User: How can a small helical binder hold a surface where aromatic rings and prolines lie among acidic side chains and exposed backbone? The target is DNA polymerase III subunit chi from Alphaproteobacteria.

Target sequence: MTTIAFYHINKSSFENVLITLLQKSFNTGKRTLVLVDSEERASFLDNLLWSYDPSSWLPHGTCDDAASGEHPILLTSTDLNINSAEFLFLLYGTTSSNIENFERCFNLFDGRAEAAVQAARGYWSEYKKAGHILTYWQQDEEGSWKNKS

Starting minibinder, 67 residues: MKSKKEKRREIKIIIRQMRTLLKQYKEFRELSKERGYSPSLIEYMTNKMAKRFISLYKELIEVIKER

This is the structural model for those sequences.
């Protein structure tokens, strides 16, 4: 049984929300797989995580390195759980055929982009029909997260 | 051609990035003990941090030398 949390990002930067959630996930001691839409996107996030605030740096890697199966956070465009992760992040409109193999999934999308919102609505309907447990989080006008499920 | 102000800004950014990397290394060493990371992961990450540090040092030298 997998819980899928949708994060409709309105006020904060996408990157700040992503890093905050990755920090929380990392603090559980469980491994995380981050699925993106291309290897170029994976490289972009890899560089971002290296340059982000040092007080919260997260050890991470990509699929093209020798330690790819051992990273606590793996950035990849391939829908394959190489690092034995229990948490899955679905970014940039991606989905996975292996969602049921994860304890928790996080679907993050830019709520200011109409196409991203429509894609998220489609995934919500699909996942609900598949019997997953869904929650929906959206930022209010002050940037605070509200459960809209 | 960069102005002196732009050059000073770039130097400060690079130095901050180098200091950041040293802090990340110290934190990674502590984390490795806490989480029991394998020797191969430790070697990989340490080498990657070393390569990034060297790259920043080379970038810093190029900015200092730039006209």
């Amino acid at each position: 049984m997998t819980t899928i949390a949708f994060y409709h990002i309105n006020k904060s930067s996408f990157e700040n929300v992503l890093i905050t959630l990755l920090q929380k996930s990392f603090n559980t001691g469980k491994r995380t797989l981050v699925l993106v839409d291309s290897e170029e996107r994976a490289s972009f996030l890899d560089n971002l995580l290296w340059s982000y605030d040092p007080s919260s740096w997260l050890p991470h890697g990509t699929c093209d390195d020798a330690a790819s199966g051992e990273h606590p956070i793996l950035l990849t465009s391939t829908d394959l759980n190489i690092n034995s992760a229990e948490f899955l992040f679905l970014l940039y409109g991606t989905t996975s055929s292996n969602i049921e193999n994860f304890e928790r999934c996080f679907n993050l999308f830019d709520g200011r982009a109409e196409a991203a919102v429509q894609a998220a609505r489609g995934y919500w309907s699909e996942y609900k029909k598949a019997g997953h447990i869904l929650t929906y989080w959206q930022q209010d006008e002050e940037g605070s997260w509200k459960n809209k499920s | 051609m960069k102005s002196k102000k732009e050059k000073r800004r770039e130097i400060k950014i690079i130095i901050r990035q180098m200091r950041t990397l040293l802090k990340q290394y110290k934190e990674f060493r502590e984390l490795s003990k806490e989480r029991g990371y394998s020797p191969s992961l430790i070697e990989y990450m340490t080498n990657k941090m070393a390569k990034r540090f060297i790259s920043l040092y080379k970038e810093l030298i190029e900015v200092i030398k730039e006209r």

Reply: It has to cover the nonpolar groups without leaving polar ones buried and unpaired. Here two binder helices meet the target's Phe26, Trp50, Trp57 and Pro59, with polar contacts to its Asp46, Asp65 and Glu70. The complexes are models, and every binding outcome is predicted from them rather than measured.

User: What's the verdict on K48F?

Reply: Unfavourable, with weaker predicted binding. The binder's Lys48 lies against target Trp50 and forms a salt bridge with target Asp46. Phenylalanine keeps the tryptophan contact but cannot pair with an acid, so the ring seems a poor trade for the charge.

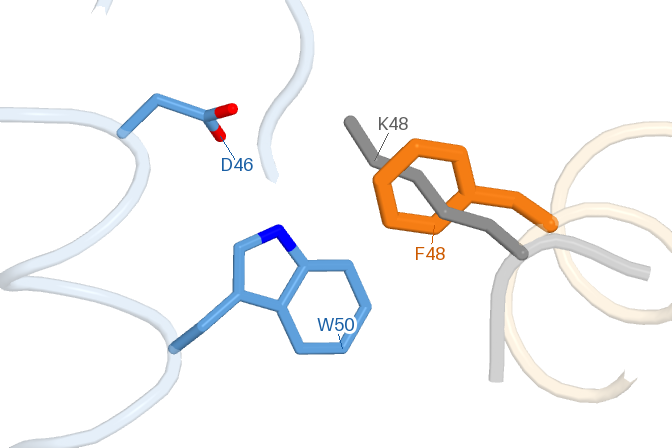
K48F beside target Asp46 and Trp50, with the old side chain gray, the new one orange and target residues blue. Dashes in these pictures mark polar contacts in a single prediction; some don't hold up in repeat predictions, and the text doesn't count them.

User: Is the variant with F28M, Y37M and S38G a gain or a loss?

Reply: A large predicted loss. Originally, binder Phe28 covers target Trp57 and Pro59, binder Tyr37 grazes the surface, and binder Ser38 hydrogen-bonds to target Glu70. The variant has no reliable modelled placement, and no single mutation can be blamed.

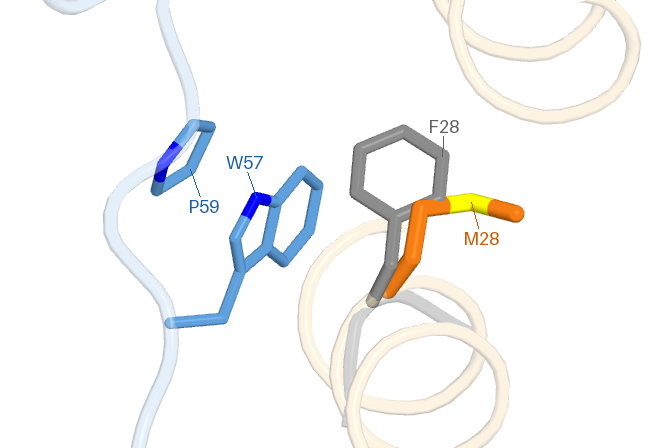
F28M with target Trp57 and Pro59.

User: Does combining T20I, Q24N and Y37W lose or gain affinity?

Reply: It loses predicted affinity. Binder Ile20 still meets target Pro54, and Trp37 settles against the target's Phe26, Pro59 and Pro72. The shorter Asn24 bonds to the target backbone at Pro54 instead of Trp50, while binder Phe28 and Leu31 leave Pro59. Those shifts may outweigh the added contacts.

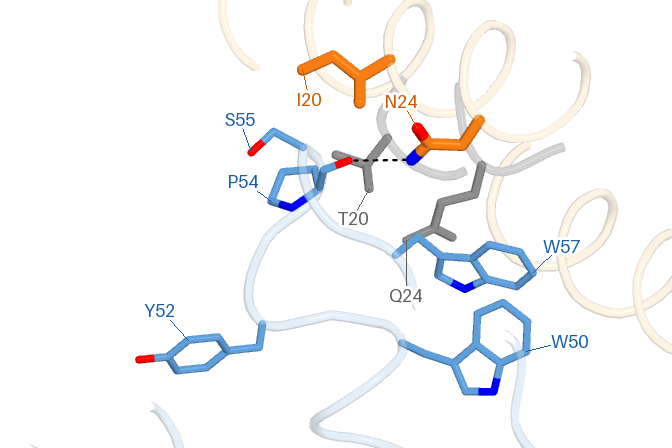
Q24N and T20I near target Trp50, Pro54 and Trp57.

User: Would K48R compromise the binder's hold?

Reply: Unlikely; the predicted hold stays about the same. Arginine preserves the contacts with target Asp46 and Trp50, as another long, positive side chain might. Some contacts along the binder's first helix lapse without evident cost. With no gain, lysine stays.

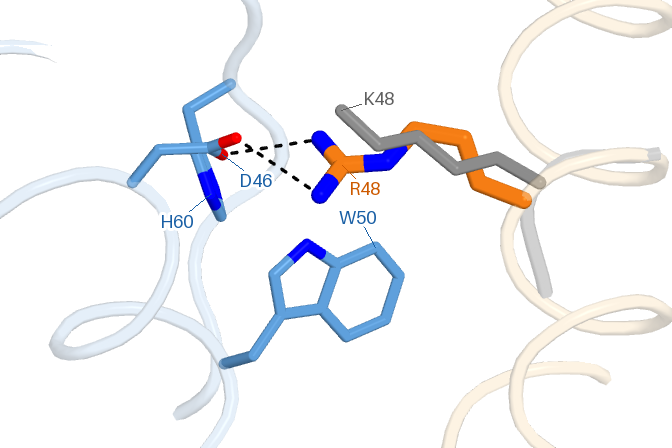
K48R with target Asp46, Trp50 and His60.

User: Does M49S weaken or strengthen the grip?

Reply: It weakens the modelled grip. Binder Met49 rests on target Trp50 and Trp57, which serine scarcely reaches. Binder Leu21 and Gln24 also lose interactions with Trp50, suggesting that methionine's nonpolar bulk helps seat both helices.

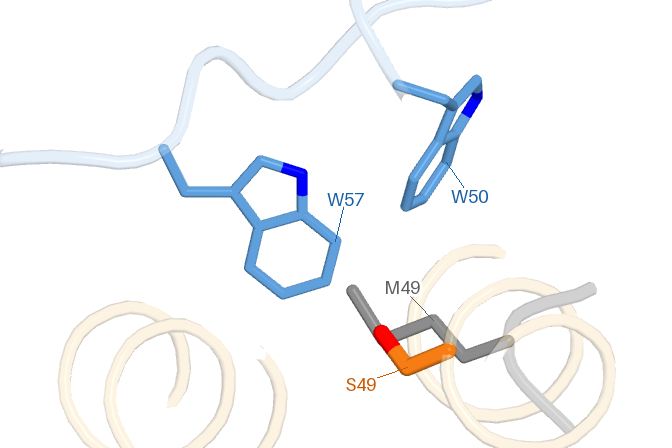
M49S beside target Trp50 and Trp57.

User: Does Q24E weaken or strengthen binding?

Reply: It weakens predicted binding. Binder Gln24 hydrogen-bonds to the backbone of target Trp50. Glutamate fits against the target's Trp50 and Trp57 but loses that bond, probably because it cannot donate a hydrogen as the amide can. Burying its charge may also cost something.

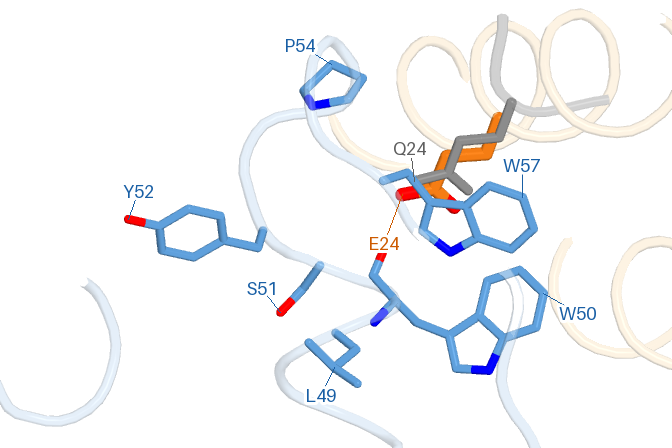
Q24E among target Trp50, Pro54 and Trp57.

User: What's the verdict on L41E?

Reply: Very unfavourable, with much weaker binding predicted. Binder Leu41 sits against target Glu70 and His71, and the variant finds no dependable binding position. Repulsion from Glu70 is a plausible cause, though there are no new contacts to check.

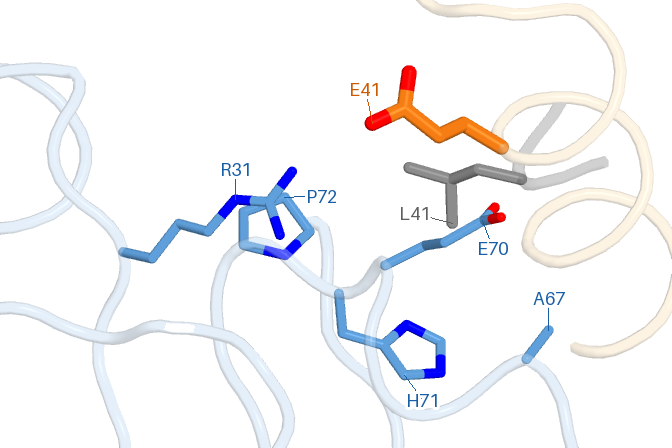
L41E near target Ala67, Glu70, His71 and Pro72.

User: Is L31K a gain or a loss for binding?

Reply: A loss, by the prediction. Binder Leu31 spans target Phe26 and Pro59, whereas lysine keeps only Phe26. A branched hydrocarbon appears to suit this nonpolar patch better than a flexible, charged chain.

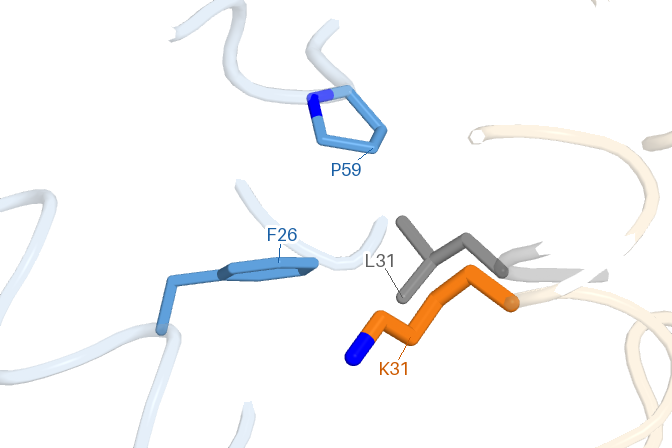
L31K with target Phe26 and Pro59.

User: Does L41Y lose or gain affinity relative to the best design so far?

Reply: It gains predicted affinity and replaces the starting sequence as the best design so far. Binder Tyr41 keeps leucine's contacts with target Glu70 and His71, extends to the target's Ala67 and Pro72, and hydrogen-bonds to His71. A broad, uncharged ring with a polar tip seems to suit this loop. The gain comes even though binder Ser40 loses its bond to Glu70 and binder Lys48 its salt bridge to target Asp46.

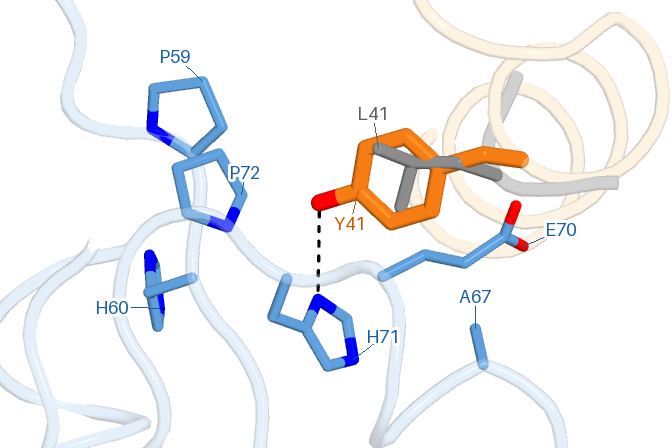
L41Y with target Ala67, Glu70, His71 and Pro72.

User: Would adding S3T, Q24E and K48E compromise the hold?

Reply: Yes, severely in the prediction, which leaves the binder's placement uncertain. Binder Ser3 has no lasting target contact, while its Gln24 and Lys48 both engage target Trp50. Q24E is already unfavourable alone, and another negative charge near the target's acids may compound that.

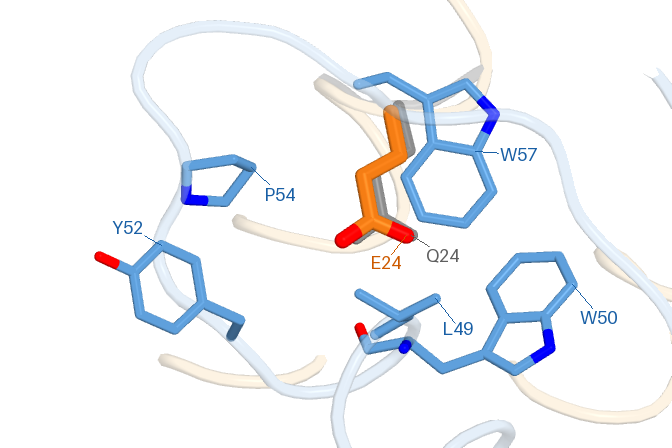
Q24E near target Trp50, Pro54 and Trp57, with the variant laid onto the earlier design's pose.

User: Do L21Y, E27M and R35L together weaken or strengthen the grip?

Reply: They weaken the computed grip. Binder Tyr21 meets target Trp50 as leucine does. Binder Met27 still touches target Ser56 and Trp57 but lacks Glu27's bond to the Trp57 backbone. Binder Leu35 hardly reaches target Phe26 and lacks Arg35's backbone bond there. The lost bonds may matter, but the mutations' effects cannot be separated.

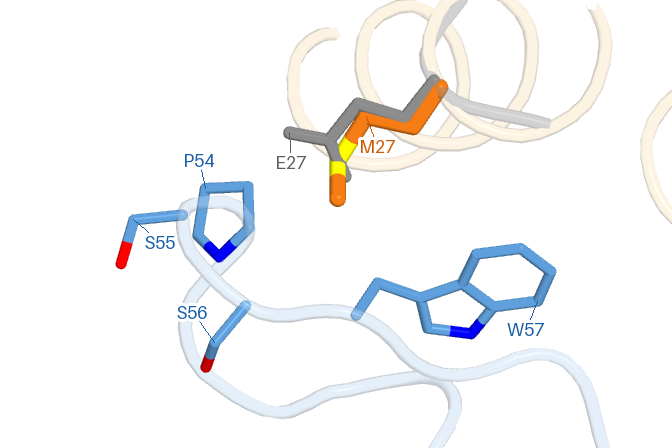
E27M beside target Pro54, Ser55, Ser56 and Trp57.

User: Does the combination F28Y, L31Y and Y37L weaken or strengthen binding?

Reply: It greatly weakens predicted binding. Binder Tyr28 and Tyr31 retain target Trp57 and Phe26 respectively, but both lose target Pro59, and binder Leu37 gives up target Pro72. The binder's Glu27 and Arg35 also lose their bonds to the target backbone. Perhaps the larger, more polar tyrosines fit poorly around Pro59.

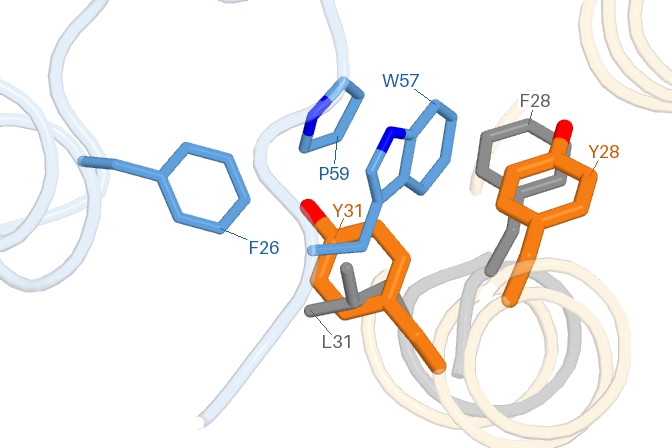
L31Y and F28Y with target Phe26, Trp57 and Pro59.

User: What's the verdict on Y37W alone?

Reply: Neutral; predicted binding is essentially unchanged. Binder Tyr37 leans on target Pro72, whereas tryptophan leans on the target's Phe26 and Pro59. Elsewhere, binder Lys48 pairs with target Asp65 and binder Tyr44 leaves target His71. It looks like an even exchange, and Tyr37 stays.

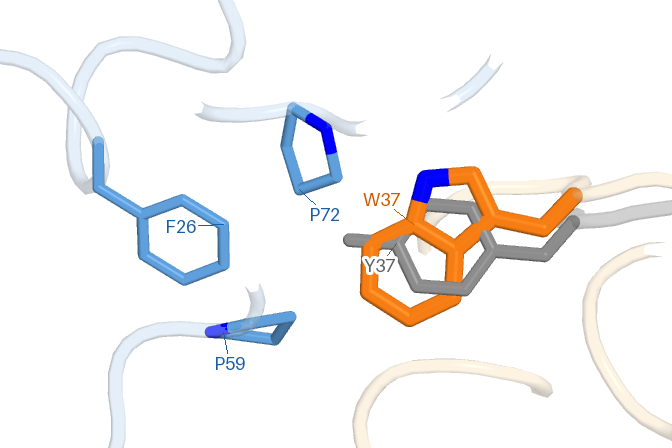
Y37W near target Phe26, Pro59 and Pro72.

User: Is R35F a gain or a loss?

Reply: Seemingly neither; the prediction is a wash. Binder Arg35 touches target Phe26 and bonds to its backbone. Phenylalanine drops the bond but lies against both Phe26 and target Gly29, which may compensate. Arg35 is retained.

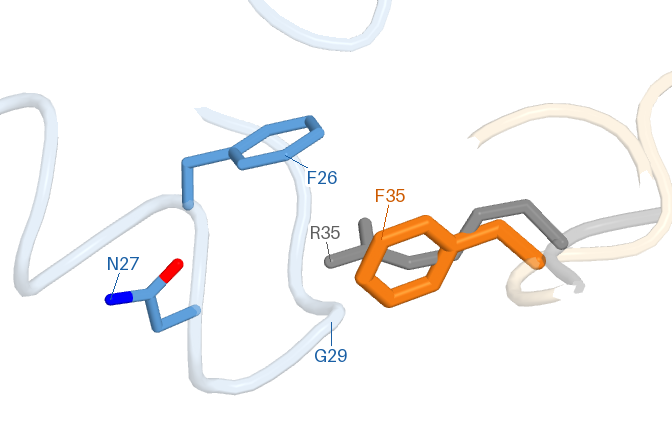
R35F beside target Phe26, Asn27 and Gly29.

User: Does T20F lose or gain affinity?

Reply: It gains predicted affinity and joins L41Y in the best design so far. Before the mutation, binder Thr20 only skims target Tyr52, Asp53 and Pro54. Phenylalanine rests on target Ser51 and Asp53, and binder Gln17 also meets Ser51. The larger side chain probably closes a gap that threonine leaves open.

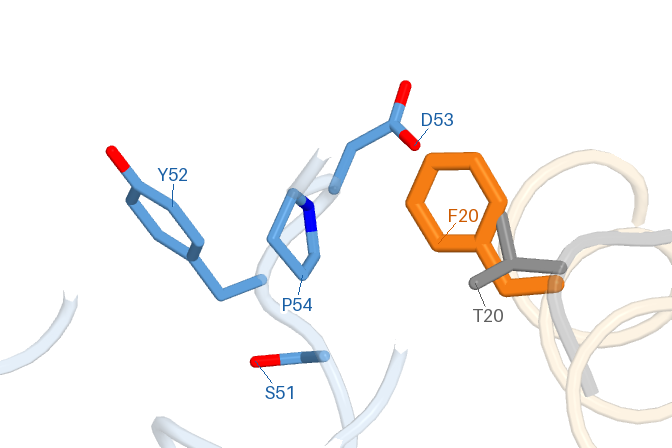
T20F with target Ser51, Tyr52, Asp53 and Pro54.

User: Would E27Q, S40R and Y44W together compromise the hold?

Reply: Unlikely; the hold is predicted to tighten, and all three are carried forward. Binder Gln27 keeps the bond to the target backbone at Trp57, adds one at Pro54, and lies against target Ser56 and Trp57. Binder Trp44 loses tyrosine's hydrogen bond to target Asp65 but covers target His71 as well as Asp65 and Ala67. Binder Arg40, like serine, only brushes target Glu70. The amide donor and wider ring are plausible contributors, but neither is tested alone.

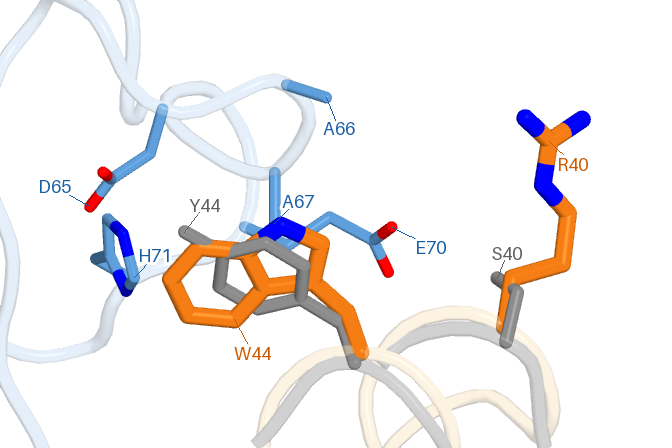
Y44W and S40R near target Asp65, Ala67, Glu70 and His71.

User: Which design is best overall?

Reply: The one carrying T20F, E27Q, S40R, L41Y and Y44W. It is predicted to bind far better than the start, with a confidently modelled interface.

Its sequence: MKSKKEKRREIKIIIRQMRFLLKQYKQFRELSKERGYSPRYIEWMTNKMAKRFISLYKELIEVIKER

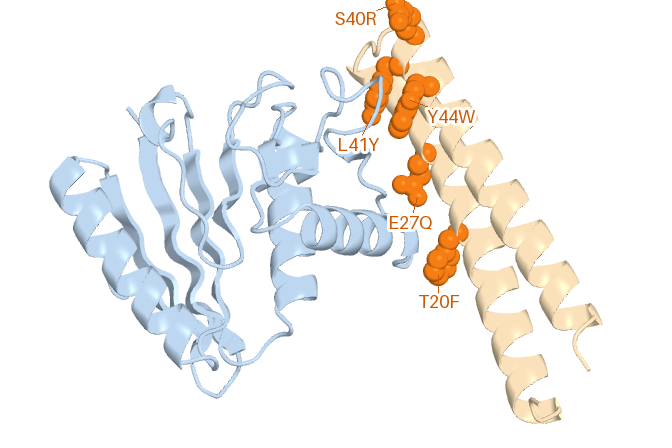
The whole final complex, with the target pale blue, the binder pale orange and side chains that differ from the start as orange spheres.

User: What does this target want from a binder?

Reply: The predictions favour a nonpolar centre, with the binder's Leu21, Phe28, Leu31, Met45 and Met49 covering the target's Phe26, Trp50, Trp57 and Pro59. Around it they favour aromatic reach: binder Phe20 over target Ser51 to Pro54, and binder Tyr41 against the target loop from Ala67 to Pro72. Binder Gln24 supplies a neutral amide for the target backbone. Its Gln27 and Trp44 fit the same themes, though their support comes only from a combined variant.

Some binder positions appear tolerant, accepting arginine or phenylalanine at 35, tyrosine or tryptophan at 37, and lysine or arginine at 48. The predictions argue against acids at binder positions 24 and 41, lysine at 31, a small polar residue at 49, phenylalanine at 48, and combinations that pull both 28 and 31 away from target Pro59.